Fitting an Antibody to Glycine Cleavage System H Protein

A protein surface made largely of loops poses a mixed chemical problem. Nonpolar side chains lie beside charged groups and exposed backbone, so a binder must cover the former while replacing the hydrogen bonds that the latter make with water. Here an antibody Fv faces such a site on bacterial glycine cleavage system H protein. Every structure and binding effect described is computed, not measured.

Target sequence: MSNVPASFLYAKSHEWLQPTGADTATIGITDYAQASLGDITYVQLPKVGATFAAGESFGVVESVKAASDIYAPVALTVVEINADLDAEPQRVNQSPYDEGWLIRVKLAAPLDQLAPGALLDATAYTAAIGE

Starting antibody: VH: QVQLVQSGAEVKKPGASVKVSCKASGYILALDSIHWVRQAPGQGLEWMGYISFWGGSTNYHQNFKDRVTMTRDTSISTAYMELSRLRSDDTAVYYCARFSFFGSEGFGMSPWGQGTTVTVSS VL: DIVMSQSPSSLSASVGDRVTITCKSSQSIYYDYLEENYLAWYQQKPGKSPKLLIYWASDRASGVPDRFSGSGSGTDFTLTISSLQPEDFATYYCQQYYSGYTFGQGTKLEIK

Backbone model:
Amino acid sequence: MSNVPASFLYAKSHEWLQPTGADTATIGITDYAQASLGDITYVQLPKVGATFAAGESFGVVESVKAASDIYAPVALTVVEINADLDAEPQRVNQSPYDEGWLIRVKLAAPLDQLAPGALLDATAYTAAIGE
Amino acid sequence: QVQLVQSGAEVKKPGASVKVSCKASGYILALDSIHWVRQAPGQGLEWMGYISFWGGSTNYHQNFKDRVTMTRDTSISTAYMELSRLRSDDTAVYYCARFSFFGSEGFGMSPWGQGTTVTVSS
Amino acid sequence: DIVMSQSPSSLSASVGDRVTITCKSSQSIYYDYLEENYLAWYQQKPGKSPKLLIYWASDRASGVPDRFSGSGSGTDFTLTISSLQPEDFATYYCQQYYSGYTFGQGTKLEIK
């Protein structure tokens, strides 16, 4: 059974979003996603200042099995990247919700103005992954 | 199980205001919204607007935006809808309904309050 | 506003019949990114609050019998009741939640 923190929001494509302010958040991939990918060997992250639309790929996670795009769950601007993942990509496996964070962002709109279903709460995400 | 319980029936004169309350009992997520929908006698459902519980964002239908105010008190899980400058064609049953932006227990408006009858007559 | 037009406005049917109600939106309510149609169906009995039947055009809400099904995409949607039961005689509303939250005018289903 995957860990799904109650205070985070989730995309169907298995990105998590932790709100940190009215229009700021931290983003990574879920425990379900890291377990499905296996041992992560490389993380390609965007440049600070880059902008992405909802559903646009902002990076790539490579594992021993495959490479997978990582998608922006909502429109955003990158304000910080986790530079530690260059040397230690396995932090995404070991600590997906803490040390394995990928980007910190400014959101294009407040979370309560998003389209219904753009993000899921923990209960809805848990149901979506069949757990 | 979430239930929405609305305040009781109101009789008003034209020009007055009415404020209807909608209290959630049981579990409601802070990230849900409360919608207000009215139904005139013998007529269909008319969406009026919503208020989100998290940020307090409101979205009013154009027909009501200059007369309606929606508020909430998160400490008692209660939403309010106030409609001002009432006229006789505002006579209707006013419903509140929960909608989850984030999919808790699905999408769509569920549950609904029991309705509040507002009668506007001279 | 996205206008939702239901057809028919009313119909009569017998217990056991298969019934089809249609709903047409004035513009597409399909969101490409989520691959979802922003459509819900509701049942309302006289003197009662509406009850959610279907969301995302085809997903049944919890506790809704499987004789109720929704289909369609884009602008054209259908609610089907595969074998009418006595408790299914009610008014049915479609609703879009793509832009605003507007309802169709309703379809009254009466016993024949």

Numbering runs sequentially along each chain and follows no antibody scheme. Antibody residues are labelled VH or VL, and unlabelled residues belong to the target. Each variant is made from the incumbent, the best design so far, and compared with it.

The first variant has lysine in place of VH Phe102, a CDR-H3 residue that rests against target Leu9, Leu119, Leu120 and Asp121 and shares a backbone hydrogen bond with Asp121. It greatly underperforms the starting design in silico, and no reliable bound arrangement emerges. A charged amine is probably ill suited to this leucine patch, even with an aspartate nearby.

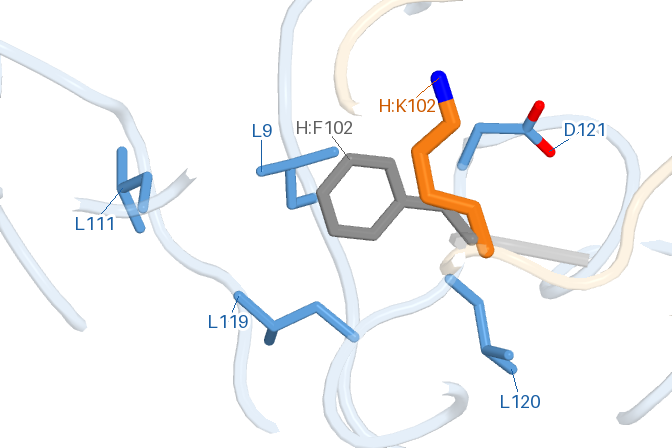
Lysine (orange) in place of VH Phe102 (gray), with target Leu9, Leu119, Leu120 and Asp121 in blue. Dashes in these pictures mark polar contacts in a single prediction; some don't hold up in repeat predictions, and the text doesn't count them.

In CDR-L1, VL Tyr38 lies against target Pro116 and hydrogen bonds to its backbone. With phenylalanine in its place, the antibody underperforms in silico by a wide margin. The complex cannot be modelled with confidence, but since only a hydroxyl is removed, that hydrogen bond is likely important. Tyrosine stays.

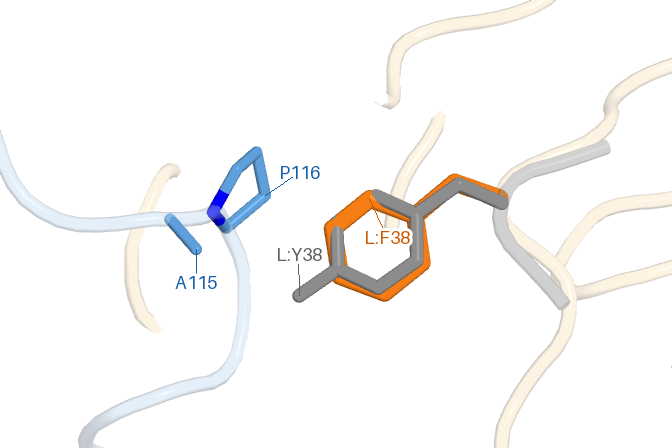
Phenylalanine in place of VL Tyr38, with target Ala115 and Pro116.

The next variant combines leucine in place of VH Phe101 with serine in place of VH Glu105. The phenylalanine touches target Asp112 and pairs with the backbone of Gly117, while the glutamate has no lasting contact. This combination outperforms the starting design in silico and becomes the incumbent. Leucine keeps the old contacts and adds Pro116, and serine makes no steady contact. A better fit or less negative charge near an acidic surface could be responsible, but the mutations cannot be credited separately.

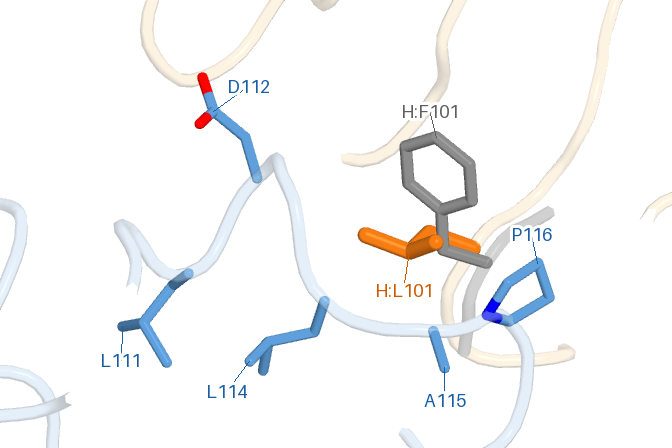
Leucine in place of VH Phe101, with target Asp112, Ala115 and Pro116.

Isoleucine is then tried in place of VH Phe107, whose ring covers target Pro116 and Gly117. In silico the variant underperforms severely and is dropped. Isoleucine reaches only Pro116, and although contacts appear elsewhere, VH Gly55 and VH Ser57 lose backbone hydrogen bonds to Asp112. The broad ring may help seat the whole antibody.

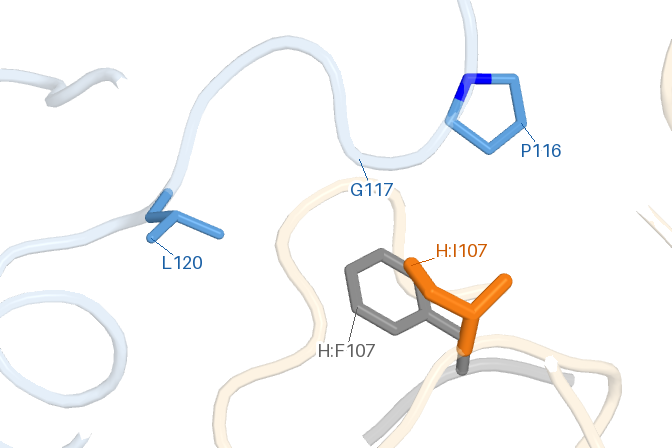
Isoleucine in place of VH Phe107, with target Pro116, Gly117 and Leu120.

Arginine in place of VL Tyr33 replaces a ring that meets target Ala54, Gly55 and Pro73. The variant roughly matches the incumbent in silico and is not adopted. Arginine still touches Ala54 and Gly55, which suggests that the Pro73 contact contributes little.

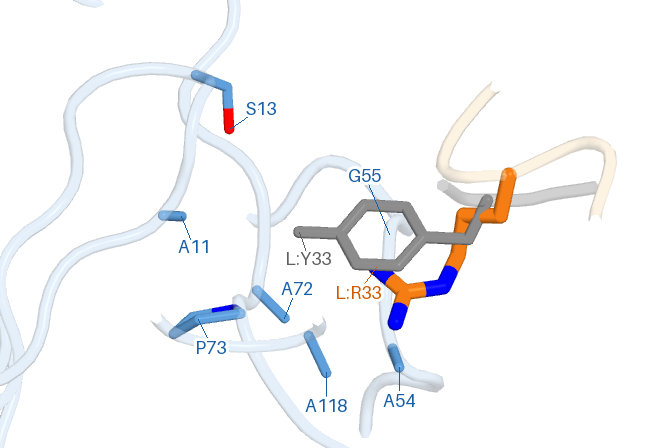
Arginine in place of VL Tyr33, with target Ala54, Gly55 and Pro73.

In CDR-H2, VH Gly55 hydrogen bonds through its backbone to target Asp112. A variant with tyrosine in its place far outperforms the incumbent in silico and succeeds it. The backbone bond survives, while the tyrosine lies against Gly21, Ala22, Leu111 and Asp112 and hydrogen bonds to the Gly21 backbone. New hydrogen bonds also join VH Thr58 to Gln113 and VH Ser104 to Asp121. The ring probably fills space that glycine leaves empty, with its hydroxyl anchoring the far end.

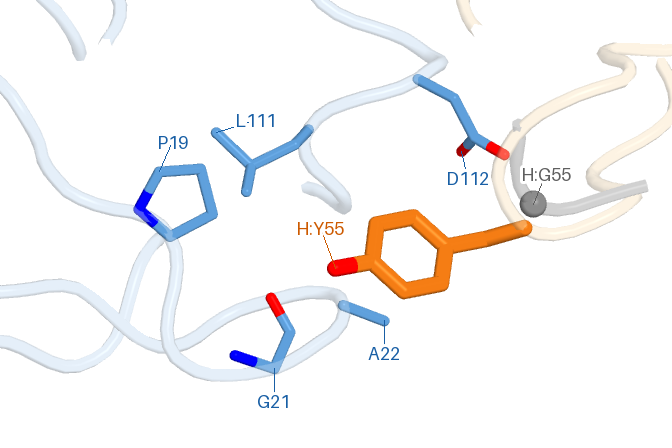
Tyrosine in place of VH Gly55, with target Gly21, Ala22, Leu111 and Asp112.

Next comes arginine in place of VH Leu31, a CDR-H1 residue with no persistent target contact. This outperforms the incumbent in silico and is carried forward. Arginine hydrogen bonds to the backbone of Ser7, and VH Ser104 gains a backbone bond to Asp121. A long side chain tipped with donors seems to reach a partner that leucine cannot use.

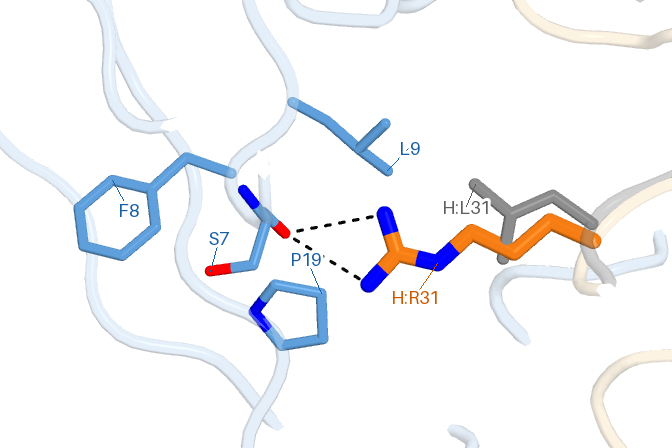
Arginine in place of VH Leu31, with target Ser7, Phe8 and Leu9.

Asparagine in place of VH Arg31 changes the side chain that now bonds to target Ser7. The variant underperforms in silico, so arginine remains. Asparagine finds no steady partner, and the backbone bond from VH Ser104 to Asp121 disappears. Although it can donate hydrogen bonds, it is probably too short.

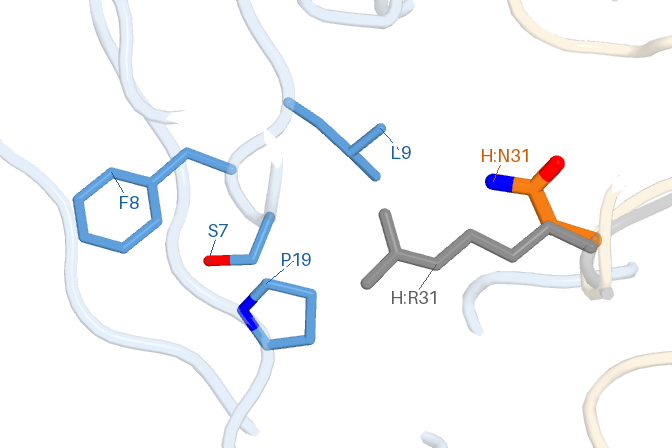
Asparagine in place of VH Arg31, with target Ser7, Phe8 and Leu9.

Another variant has asparagine in place of VH Tyr55 and methionine in place of VL Trp56. The tyrosine spans target Gly21, Ala22, Leu111 and Asp112, and the tryptophan leans on Pro116. Together the mutations underperform heavily in silico, and neither is kept. Asparagine offers only a hydrogen bond to Asp112, methionine merely grazes Pro116, and VH Gly56 and VH Ser57 lose their backbone bonds to Asp112. The loss of either ring, or both, could explain the result.

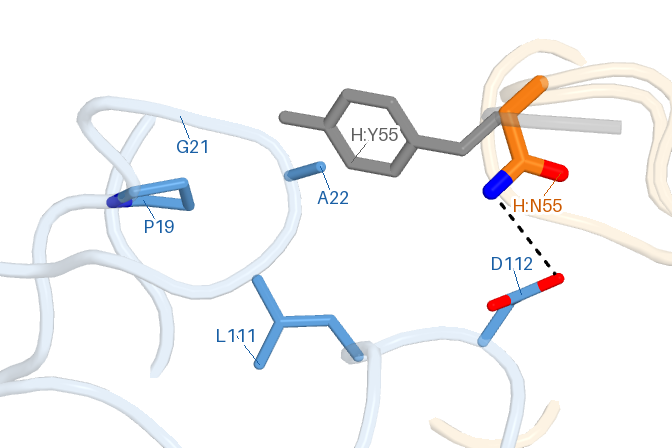
Asparagine in place of VH Tyr55, with target Gly21, Ala22, Leu111 and Asp112.

With phenylalanine in place of VL Tyr33, which now touches target Ala54 and Gly55, performance in silico is about unchanged and the incumbent stands. The new ring contacts only target Gly55. This hydroxyl, unlike that of VL Tyr38, appears dispensable.

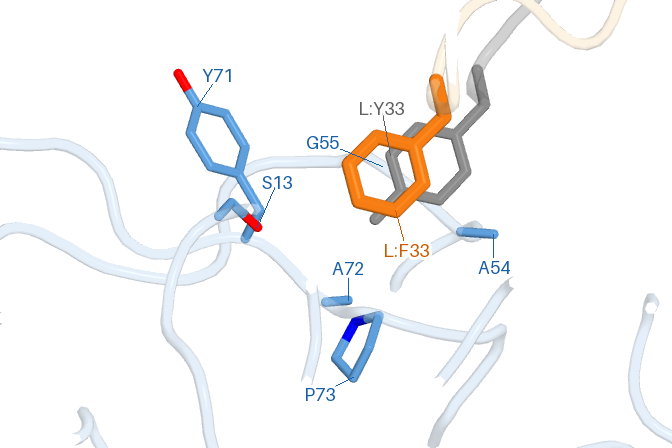
Phenylalanine in place of VL Tyr33, with target Ala54, Gly55 and Pro73.

Valine in place of VL Tyr33 exchanges the ring beside target Ala54 and Gly55 for a small branched group. The variant runs about level in silico and is set aside. Valine reaches the same residues, so a large side chain seems unnecessary.

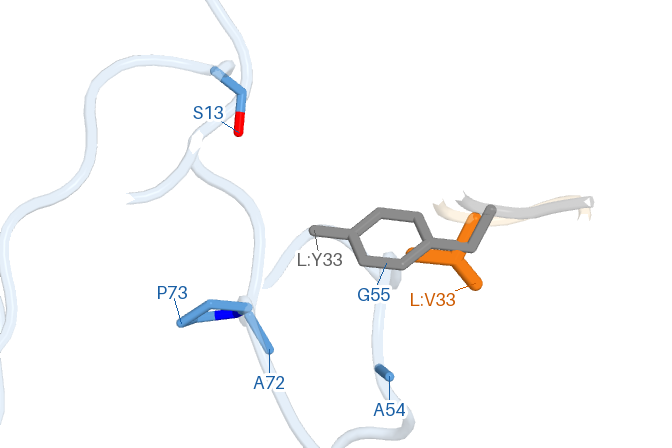
Valine in place of VL Tyr33, with target Ala54, Gly55 and Pro73.

Serine in place of VH Arg31 is next paired with phenylalanine in place of VH Leu101. The arginine bonds to target Ser7, while the leucine touches Asp112 and Pro116 and pairs with the Gly117 backbone. In silico this variant greatly underperforms, leaving the incumbent intact. Serine has no lasting contact, and phenylalanine keeps Pro116 and Gly117 but loses Asp112. CDR-H2 also gives up contacts with Leu111, Asp112 and Gln113. Both mutations may contribute, in unknown shares.

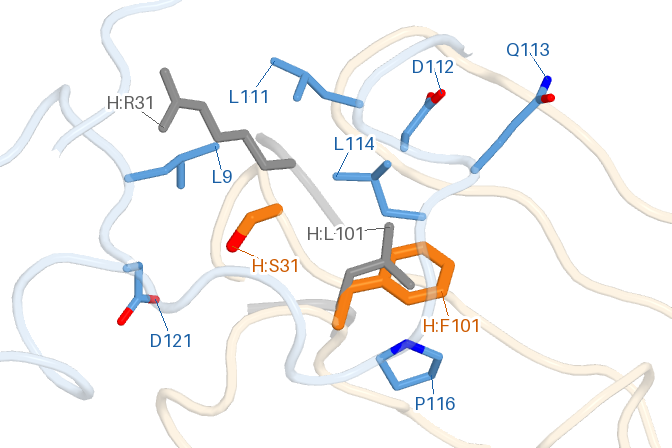
Phenylalanine in place of VH Leu101 and serine in place of VH Arg31, with target Leu9, Asp112 and Pro116.

Histidine in place of VL Tyr33 changes the ring that meets target Ala54 and Gly55. The variant performs on a par with the incumbent in silico and does not replace it. The same contacts persist, consistent with a position indifferent to polarity.

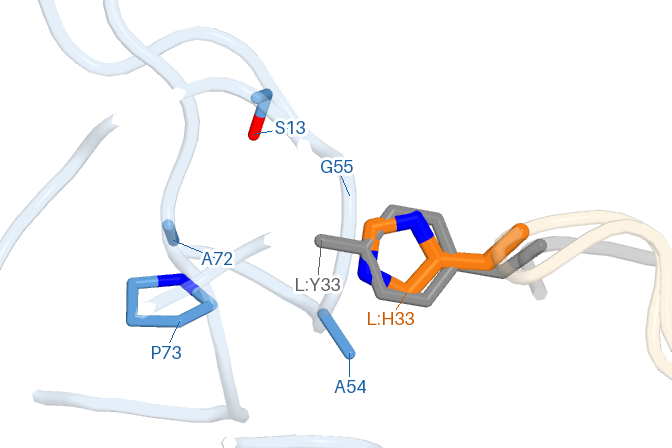
Histidine in place of VL Tyr33, with target Ala54, Gly55 and Pro73.

A further variant carries histidine in place of VH Phe102, on the target's leucine patch and Asp121, and leucine in place of VL Tyr33, beside target Ala54 and Gly55. It underperforms sharply in silico and is discarded. Both new residues keep the old contacts, and histidine even adds a hydrogen bond to the Leu119 backbone. However, VH Trp54 loses Leu9 and Asp112, and VH Tyr55 loses its bond to Gly21. Given the tolerance of VL position 33, a polar ring among leucines is the likelier cause, though it is not tested alone.

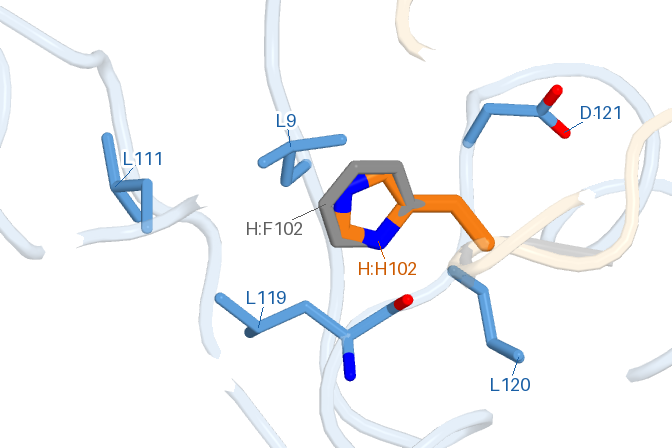
Histidine in place of VH Phe102, with target Leu9, Leu119, Leu120 and Asp121.

Histidine is also tried in place of VH Thr58, whose backbone hydrogen bonds to target Gln113. The two designs fare much alike in silico, and threonine stays. The bond persists, presumably because it does not depend on the side chain.

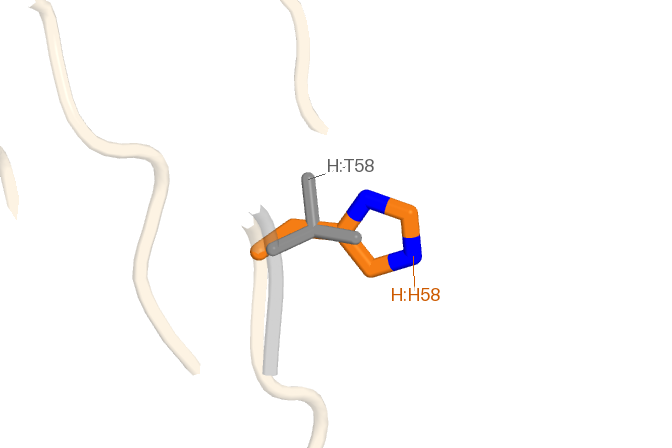
Histidine in place of VH Thr58, with no target residue near enough to be drawn.

The best design overall has arginine in place of VH Leu31, tyrosine in place of VH Gly55, leucine in place of VH Phe101 and serine in place of VH Glu105, with VL unchanged. It far outperforms the starting antibody in silico, and its interface is predicted with confidence.

Final antibody: VH: QVQLVQSGAEVKKPGASVKVSCKASGYILARDSIHWVRQAPGQGLEWMGYISFWYGSTNYHQNFKDRVTMTRDTSISTAYMELSRLRSDDTAVYYCARFSLFGSSGFGMSPWGQGTTVTVSS VL: DIVMSQSPSSLSASVGDRVTITCKSSQSIYYDYLEENYLAWYQQKPGKSPKLLIYWASDRASGVPDRFSGSGSGTDFTLTISSLQPEDFATYYCQQYYSGYTFGQGTKLEIK

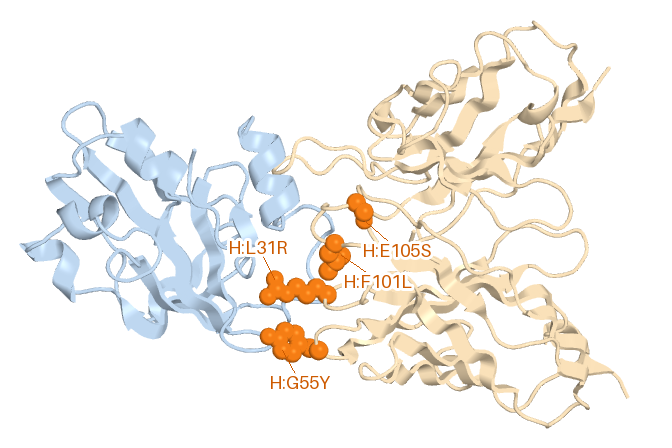
The final complex, with the target pale blue, the antibody pale orange and the mutated side chains as orange spheres.

The predictions favor aromatic cover for the target's nonpolar patches: VH Phe102 on Leu9, Leu119 and Leu120, and VH Phe107 across Pro116 and Gly117. VH Phe99, VL Trp56 and VL Tyr97 also surround Pro116, as does VL Tyr38, whose hydroxyl appears necessary. VH Leu101 is favored together with VH Ser105. Around target Asp112, the models favor CDR-H2 serines and backbone groups as hydrogen bond partners, with VH Trp54 alongside and VH Tyr55 extending to Gly21. A long donor at VH position 31 reaches Ser7, VH Ser104 bonds to Asp121, and VL Glu36 forms a salt bridge with Lys12.

VL position 33 accepts varied side chains without predicted gain, and VH position 58 tolerates histidine. The predictions argue against charge, and probably polarity, at VH position 102, short side chains at VH position 31, and giving up the rings at VH positions 55 and 107.